# A nanobody against an archaeal DUF357 protein

The target was a DUF357 domain-containing protein from Archaea.

Target sequence: MPSKKPTAKSEKERIESDISQFYSNVKEVKETDDTRDVIDLAKRYCEDTKYFLEKKDYVTAFGCINYAHGLIDAYRKKWKE

Starting nanobody (VHH), numbered sequentially along the chain: DVQLVESGGGLVQPGGSLRLSCAASESISSINLMAWYRQGPGEQRELVAVIRNDGYAIYADSVKGRFTISRDNAKNMVYLLMSNLRPEDTAVYYCNRIFGGPWGQGTQVTVSS

All structures and effects on binding were computed predictions, not measurements.

## CDR3 and the target's helical face

The first design carried Gly100→Tyr in the binder's CDR3, and predicted binding was essentially unchanged. Neither glycine nor tyrosine kept a consistent contact with the target, so the added ring apparently found no partner. The starting nanobody remained the reference, the best design so far and the basis for the next mutation.

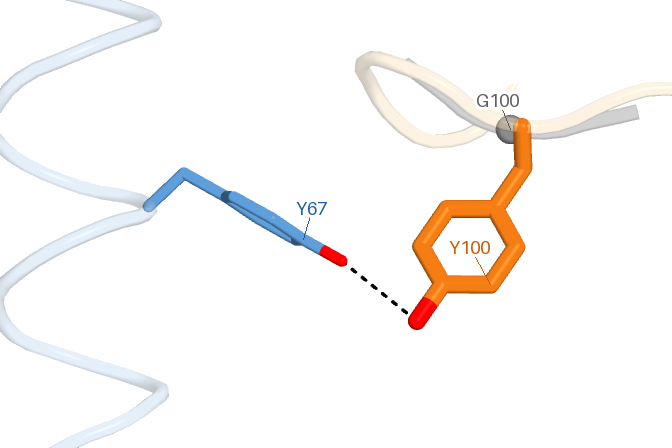
Gly100→Tyr near target Tyr67, with the old residue in gray, the new one in orange and the target in blue. Throughout, dashed lines are the polar contacts of just the one model drawn; the text goes by what most predictions agree on, which may be fewer bonds.

Ile98→Met gave a better predicted binder and became the reference. Both side chains lay against target Gly63, but with methionine present, binder Val50 also reached target Val59. Glycine leaves a shallow hollow on a helix, and the flexible, unbranched methionine may have let the binder settle over it more closely.

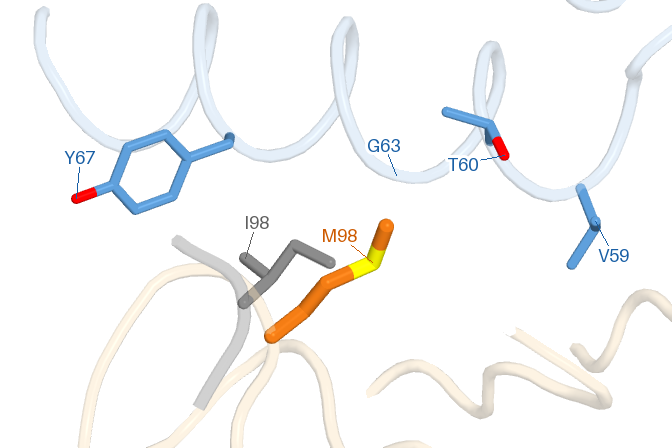
Ile98→Met with target Val59, Thr60, Gly63 and Tyr67.

## CDR1 and CDR2 around target Phe62 and Asn66

With Met98 in place, Val50→Leu in CDR2 made little difference to the calculation and was not kept. Valine had touched target Val59 and Phe62. Leucine retained only Phe62, while binder Met98 picked up target Thr60, so the loss and gain may have offset each other.

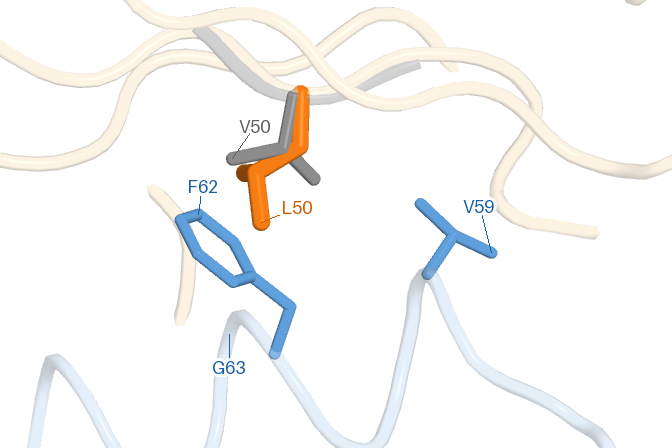
Val50→Leu with target Val59, Phe62 and Gly63.

In CDR1, Asn32→Tyr was expected to hurt. Asparagine had only grazed target Asn66, whereas tyrosine rested against it. The fuller contact did not explain the poorer result.

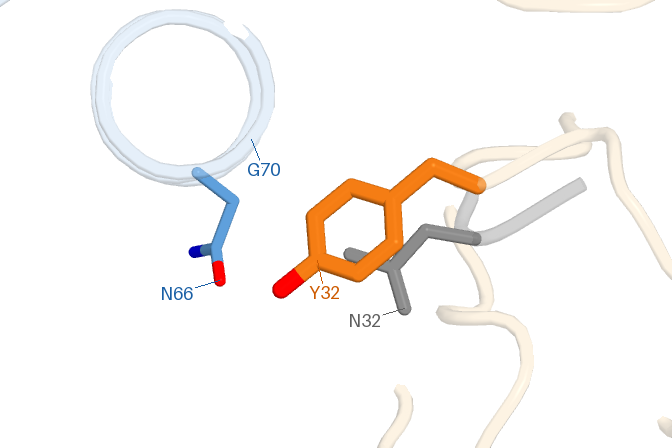
Asn32→Tyr with target Asn66 and Gly70.

The calculation strongly disfavored Arg52→Trp in CDR2. Arginine had leaned on target Phe62 and formed a hydrogen bond with target Asn66, but the mutant could not be placed reliably on the target. A broad, rigid indole may not have fitted where a slender chain could bend.

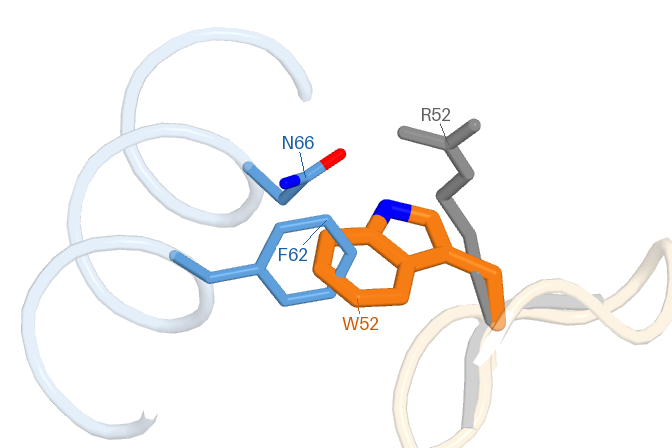
Arg52→Trp, superimposed on the reference pose, with target Phe62 and Asn66.

Ile58→Leu, also in CDR2, left predicted binding about level, and isoleucine was retained. Both isomers met target Glu11, Tyr58, Val59 and Phe62. This largely nonpolar patch seemed to accept either branching pattern at the same side-chain volume.

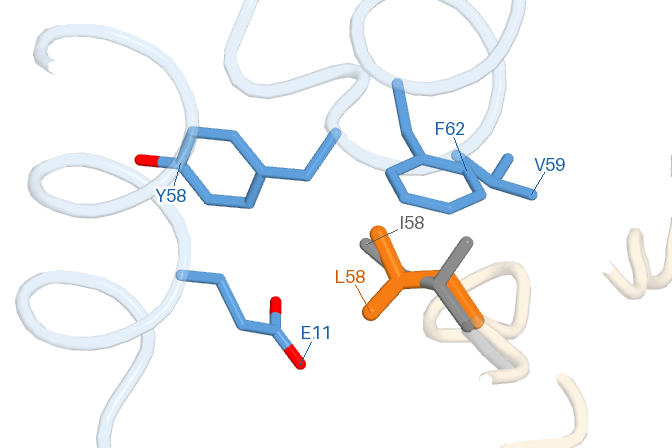
Binder Ile58→Leu with target Glu11, Tyr58, Val59 and Phe62.

## The site at target Tyr45 and Tyr67

Phe99→Met in CDR3 produced a poorer predicted binder. The phenyl ring had nestled against target Tyr45, Gly63, Cys64 and Tyr67, and methionine kept all but Gly63. Although similarly hydrophobic, a flexible chain probably matched the tyrosine-lined site less well than a flat ring.

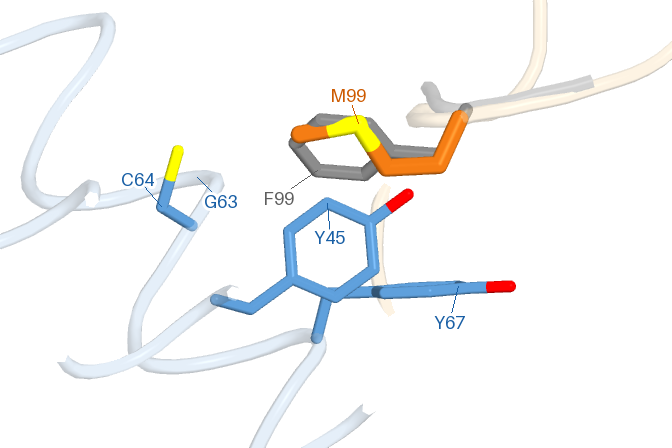
Phe99→Met with target Tyr45, Gly63, Cys64 and Tyr67.

Phe99→Leu was expected to hurt severely. Of the ring's partners on the target, only Tyr67 remained, which suggested that leucine was too short to span the site in this setting.

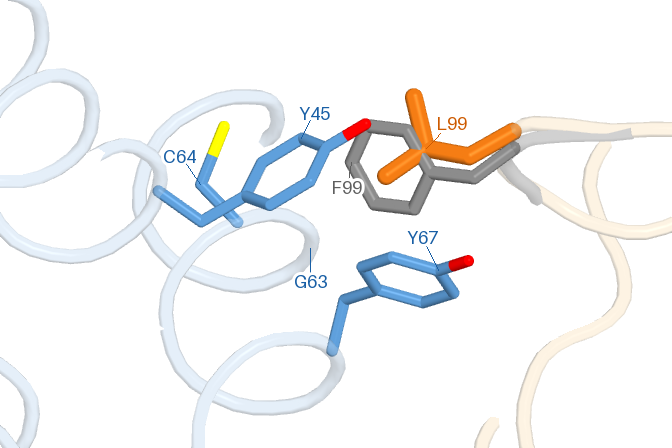
Phe99→Leu with target Tyr45, Gly63, Cys64 and Tyr67.

The Phe99→Ile design was a much poorer predicted binder. Isoleucine reached target Tyr45 and Tyr67 but lost Gly63 and Cys64. Branched close to its backbone, it may have been unable to extend toward the helix surface as the ring had.

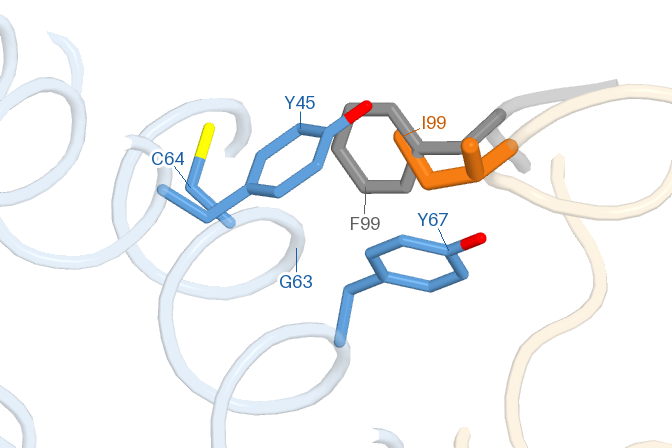
Phe99→Ile with target Tyr45, Gly63, Cys64 and Tyr67.

Phe99→Gln was heavily disfavored by the calculation. Glutamine formed a hydrogen bond with target Tyr45 and stayed against Tyr67, but gave up Gly63 and Cys64. An amide must shed water to enter a nonpolar site, and the new bond probably repaid neither that cost nor the lost packing.

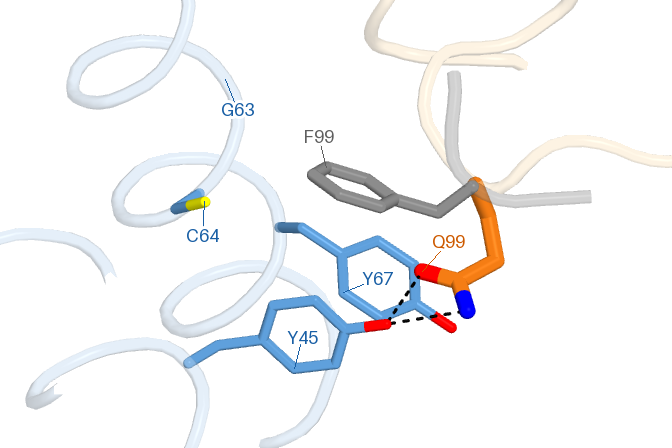
Phe99→Gln with target Tyr45, Gly63, Cys64 and Tyr67.

With Phe99→Tyr, predicted binding was poorer, and phenylalanine stayed in the reference. Tyrosine preserved the ring's contacts and added a hydrogen bond to the backbone of target Cys64. The contacts alone did not account for the decline, although burying the hydroxyl may have carried a penalty.

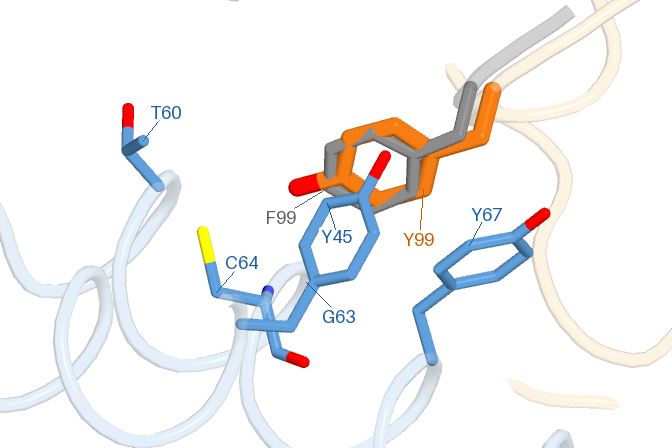
Phe99→Tyr with target Tyr45, Thr60, Gly63, Cys64 and Tyr67.

## From target Arg14 to the surface around Gly63

Tyr56→Thr in CDR2 yielded a far poorer predicted binder. Tyrosine had lain against target Arg14 and Phe62 and was also hydrogen-bonded to the arginine. Threonine kept only Phe62. Aromatic rings pair well with arginine's flat, charged end, and a hydroxyl on a short side chain was apparently no substitute.

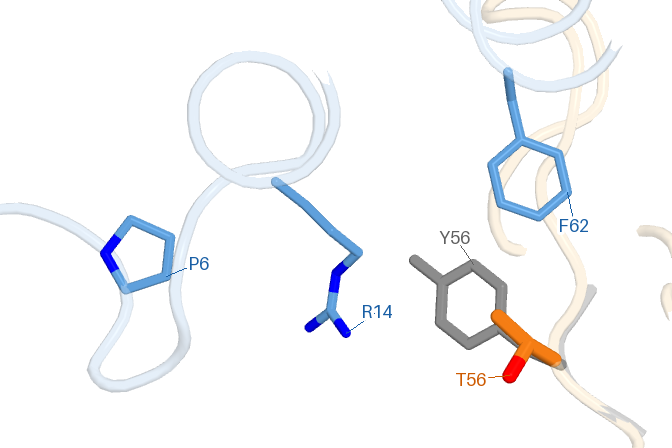
Tyr56→Thr with target Pro6, Arg14 and Phe62.

Leu33→Trp in CDR1 was expected to hurt greatly. In the reference, leucine sat against target Gly63 and Asn66, whereas the mutant gave no dependable model of the complex. So near the helix, there was probably no room for an indole.

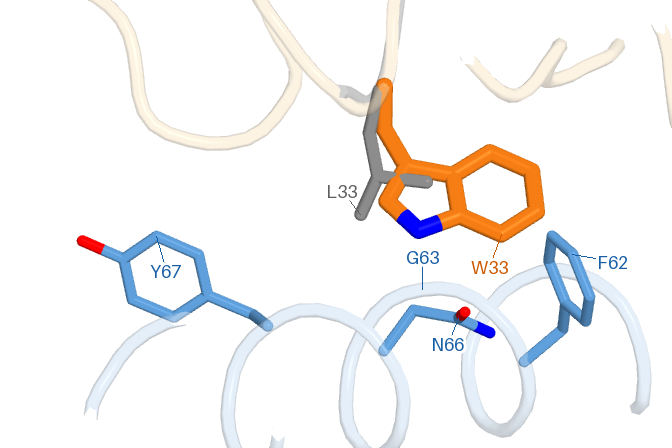
Leu33→Trp, superimposed on the reference pose, with target Phe62, Gly63, Asn66 and Tyr67.

Val50→Tyr was strongly disfavored by the calculation. Valine had fitted against target Val59 and Phe62, but with tyrosine the binder's position became uncertain. Since leucine had been tolerated, the site seemed to allow modest aliphatic growth but not a large ring with a polar tip.

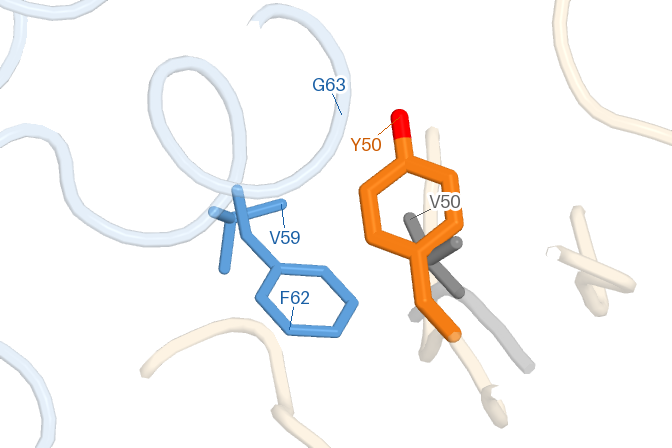
Val50→Tyr with target Val59, Phe62 and Gly63.

Leu33→Ala was favored by the calculation and joined Met98 in the reference. Alanine gave up leucine's contact with target Gly63 and only brushed Asn66, and binder Phe99 also lost Gly63. In exchange, binder Asn32 formed a hydrogen bond with target Asn66, binder Val50 reached target Gly63, and binder Arg52 made a salt bridge with target Asp18. Removing bulk appeared to let the surrounding loops reseat, consistent with the opposite effect of tryptophan.

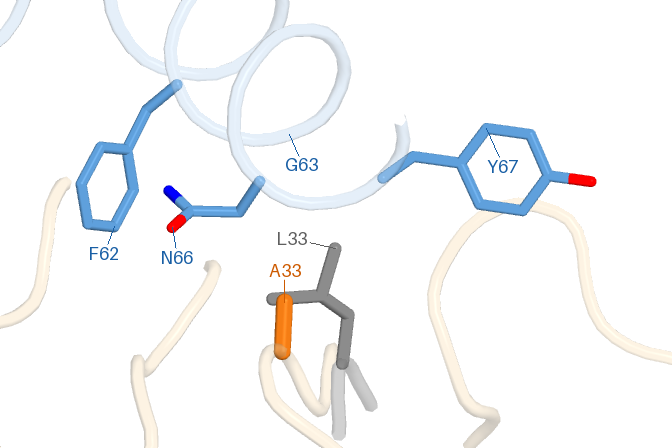
Leu33→Ala with target Phe62, Gly63, Asn66 and Tyr67.

## The nonpolar contacts of CDR3 and CDR2

Phe99→Leu, repeated on the Ala33 reference, gave a poorer predicted binder, though by a smaller margin than before. This time leucine kept the ring's target partners, Tyr45, Cys64 and Tyr67, and binder Met98 gained Tyr67. No lost contact explained the decline; leucine may simply have covered the same residues less fully.

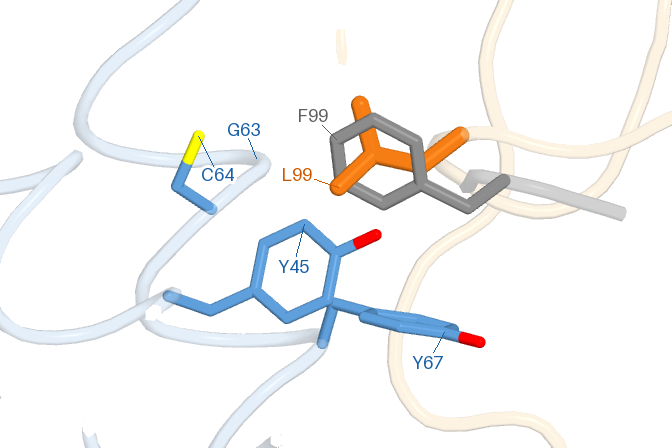
Phe99→Leu in the Ala33 background, with target Tyr45, Gly63, Cys64 and Tyr67.

Ile58→Thr was expected to hurt considerably. In this reference, isoleucine touched target Glu11, Ile15, Tyr58, Val59 and Phe62, and threonine lost Glu11 and Ile15. Threonine shares isoleucine's branch point but is smaller and polar. Together with the neutral leucine result, this suggested that nonpolar volume mattered more than branching.

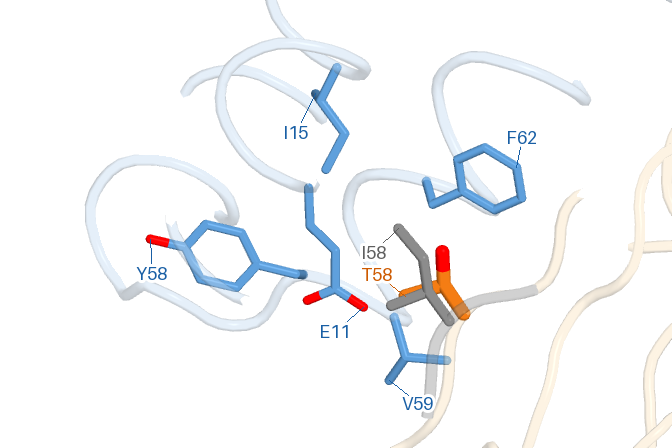
Binder Ile58→Thr with target Glu11, Ile15, Tyr58, Val59 and Phe62.

## The charged patch at target Arg14 and Asp18

Arg52→Phe made a much poorer predicted binder. Arginine had rested on target Phe62 and Asn66 and paired with Asp18, while lying close to the like charge of target Arg14. With phenylalanine, no trustworthy binding arrangement emerged. As with tryptophan, a rigid ring seemed unsuited to the position, even though it removed the repulsive charge.

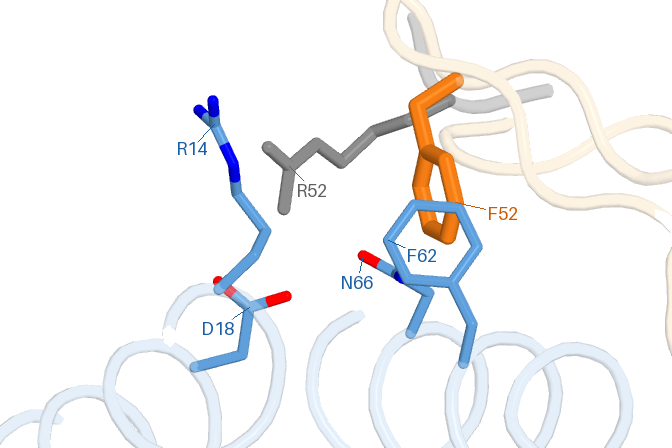
Arg52→Phe, superimposed on the reference pose, with target Arg14, Asp18, Phe62 and Asn66.

Arg52→Thr made a better predicted binder and was kept. Threonine held on to target Phe62 and Asn66, gave up the Asp18 salt bridge, and formed a hydrogen bond with target Arg14. Binder Asp54 gained a salt bridge with that arginine, and binder Tyr56 gained a hydrogen bond to the backbone of target Lys9. A small, neutral, polar side chain probably relieved the repulsion without the crowding of a ring.

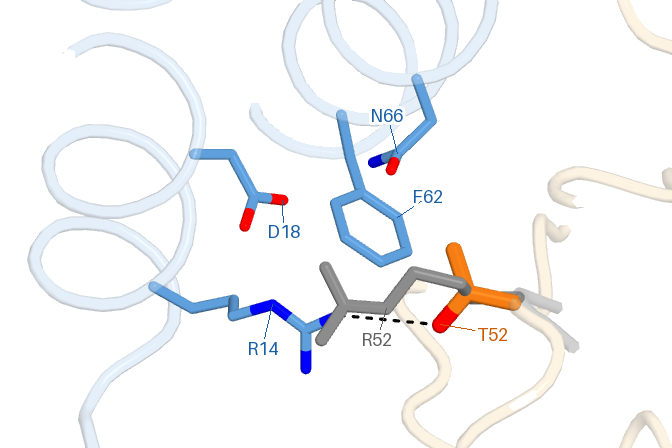
Arg52→Thr with target Arg14, Asp18, Phe62 and Asn66.

## The interface as a whole

The best design combined Leu33→Ala, Arg52→Thr and Ile98→Met. It was a far better predicted binder than the starting nanobody, and its interface was modelled with confidence.

Final sequence: DVQLVESGGGLVQPGGSLRLSCAASESISSINAMAWYRQGPGEQRELVAVITNDGYAIYADSVKGRFTISRDNAKNMVYLLMSNLRPEDTAVYYCNRMFGGPWGQGTQVTVSS

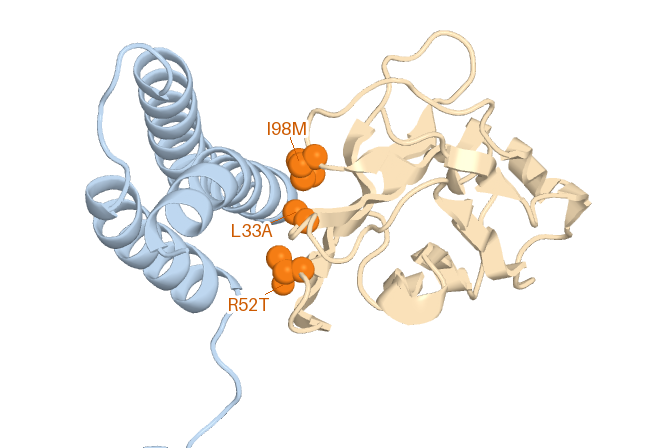
The final complex, with the target in pale blue, the binder in pale orange and the side chains changed from the start as orange spheres.

The predictions favored a binder anchored by Phe99, Ile58 and Tyr56. Position 99 did best with a plain phenyl ring against target Tyr45, Cys64 and Tyr67. Position 58 called for isoleucine or leucine on the patch around target Val59 and Phe62, and position 56 for a side chain, such as tyrosine, able to engage both target Arg14 and Phe62. Methionine was preferred to isoleucine at position 98, over target Gly63. In the framework, Leu47 touched target Val59 and Lys64 paired with target Glu11, though neither was varied.

Between the anchors, the calculation favored compact residues: alanine at 33, valine or leucine at 50, and threonine at 52. These went with polar links from binder Asn32 to target Asn66 and from binder Asp54 to target Arg14. The predictions argued against aromatic bulk at binder positions 32, 33, 50 and 52, against shrinking the anchors, and against trading their packing for a hydrogen bond. Beside target Arg14, they preferred a small polar side chain to another positive charge.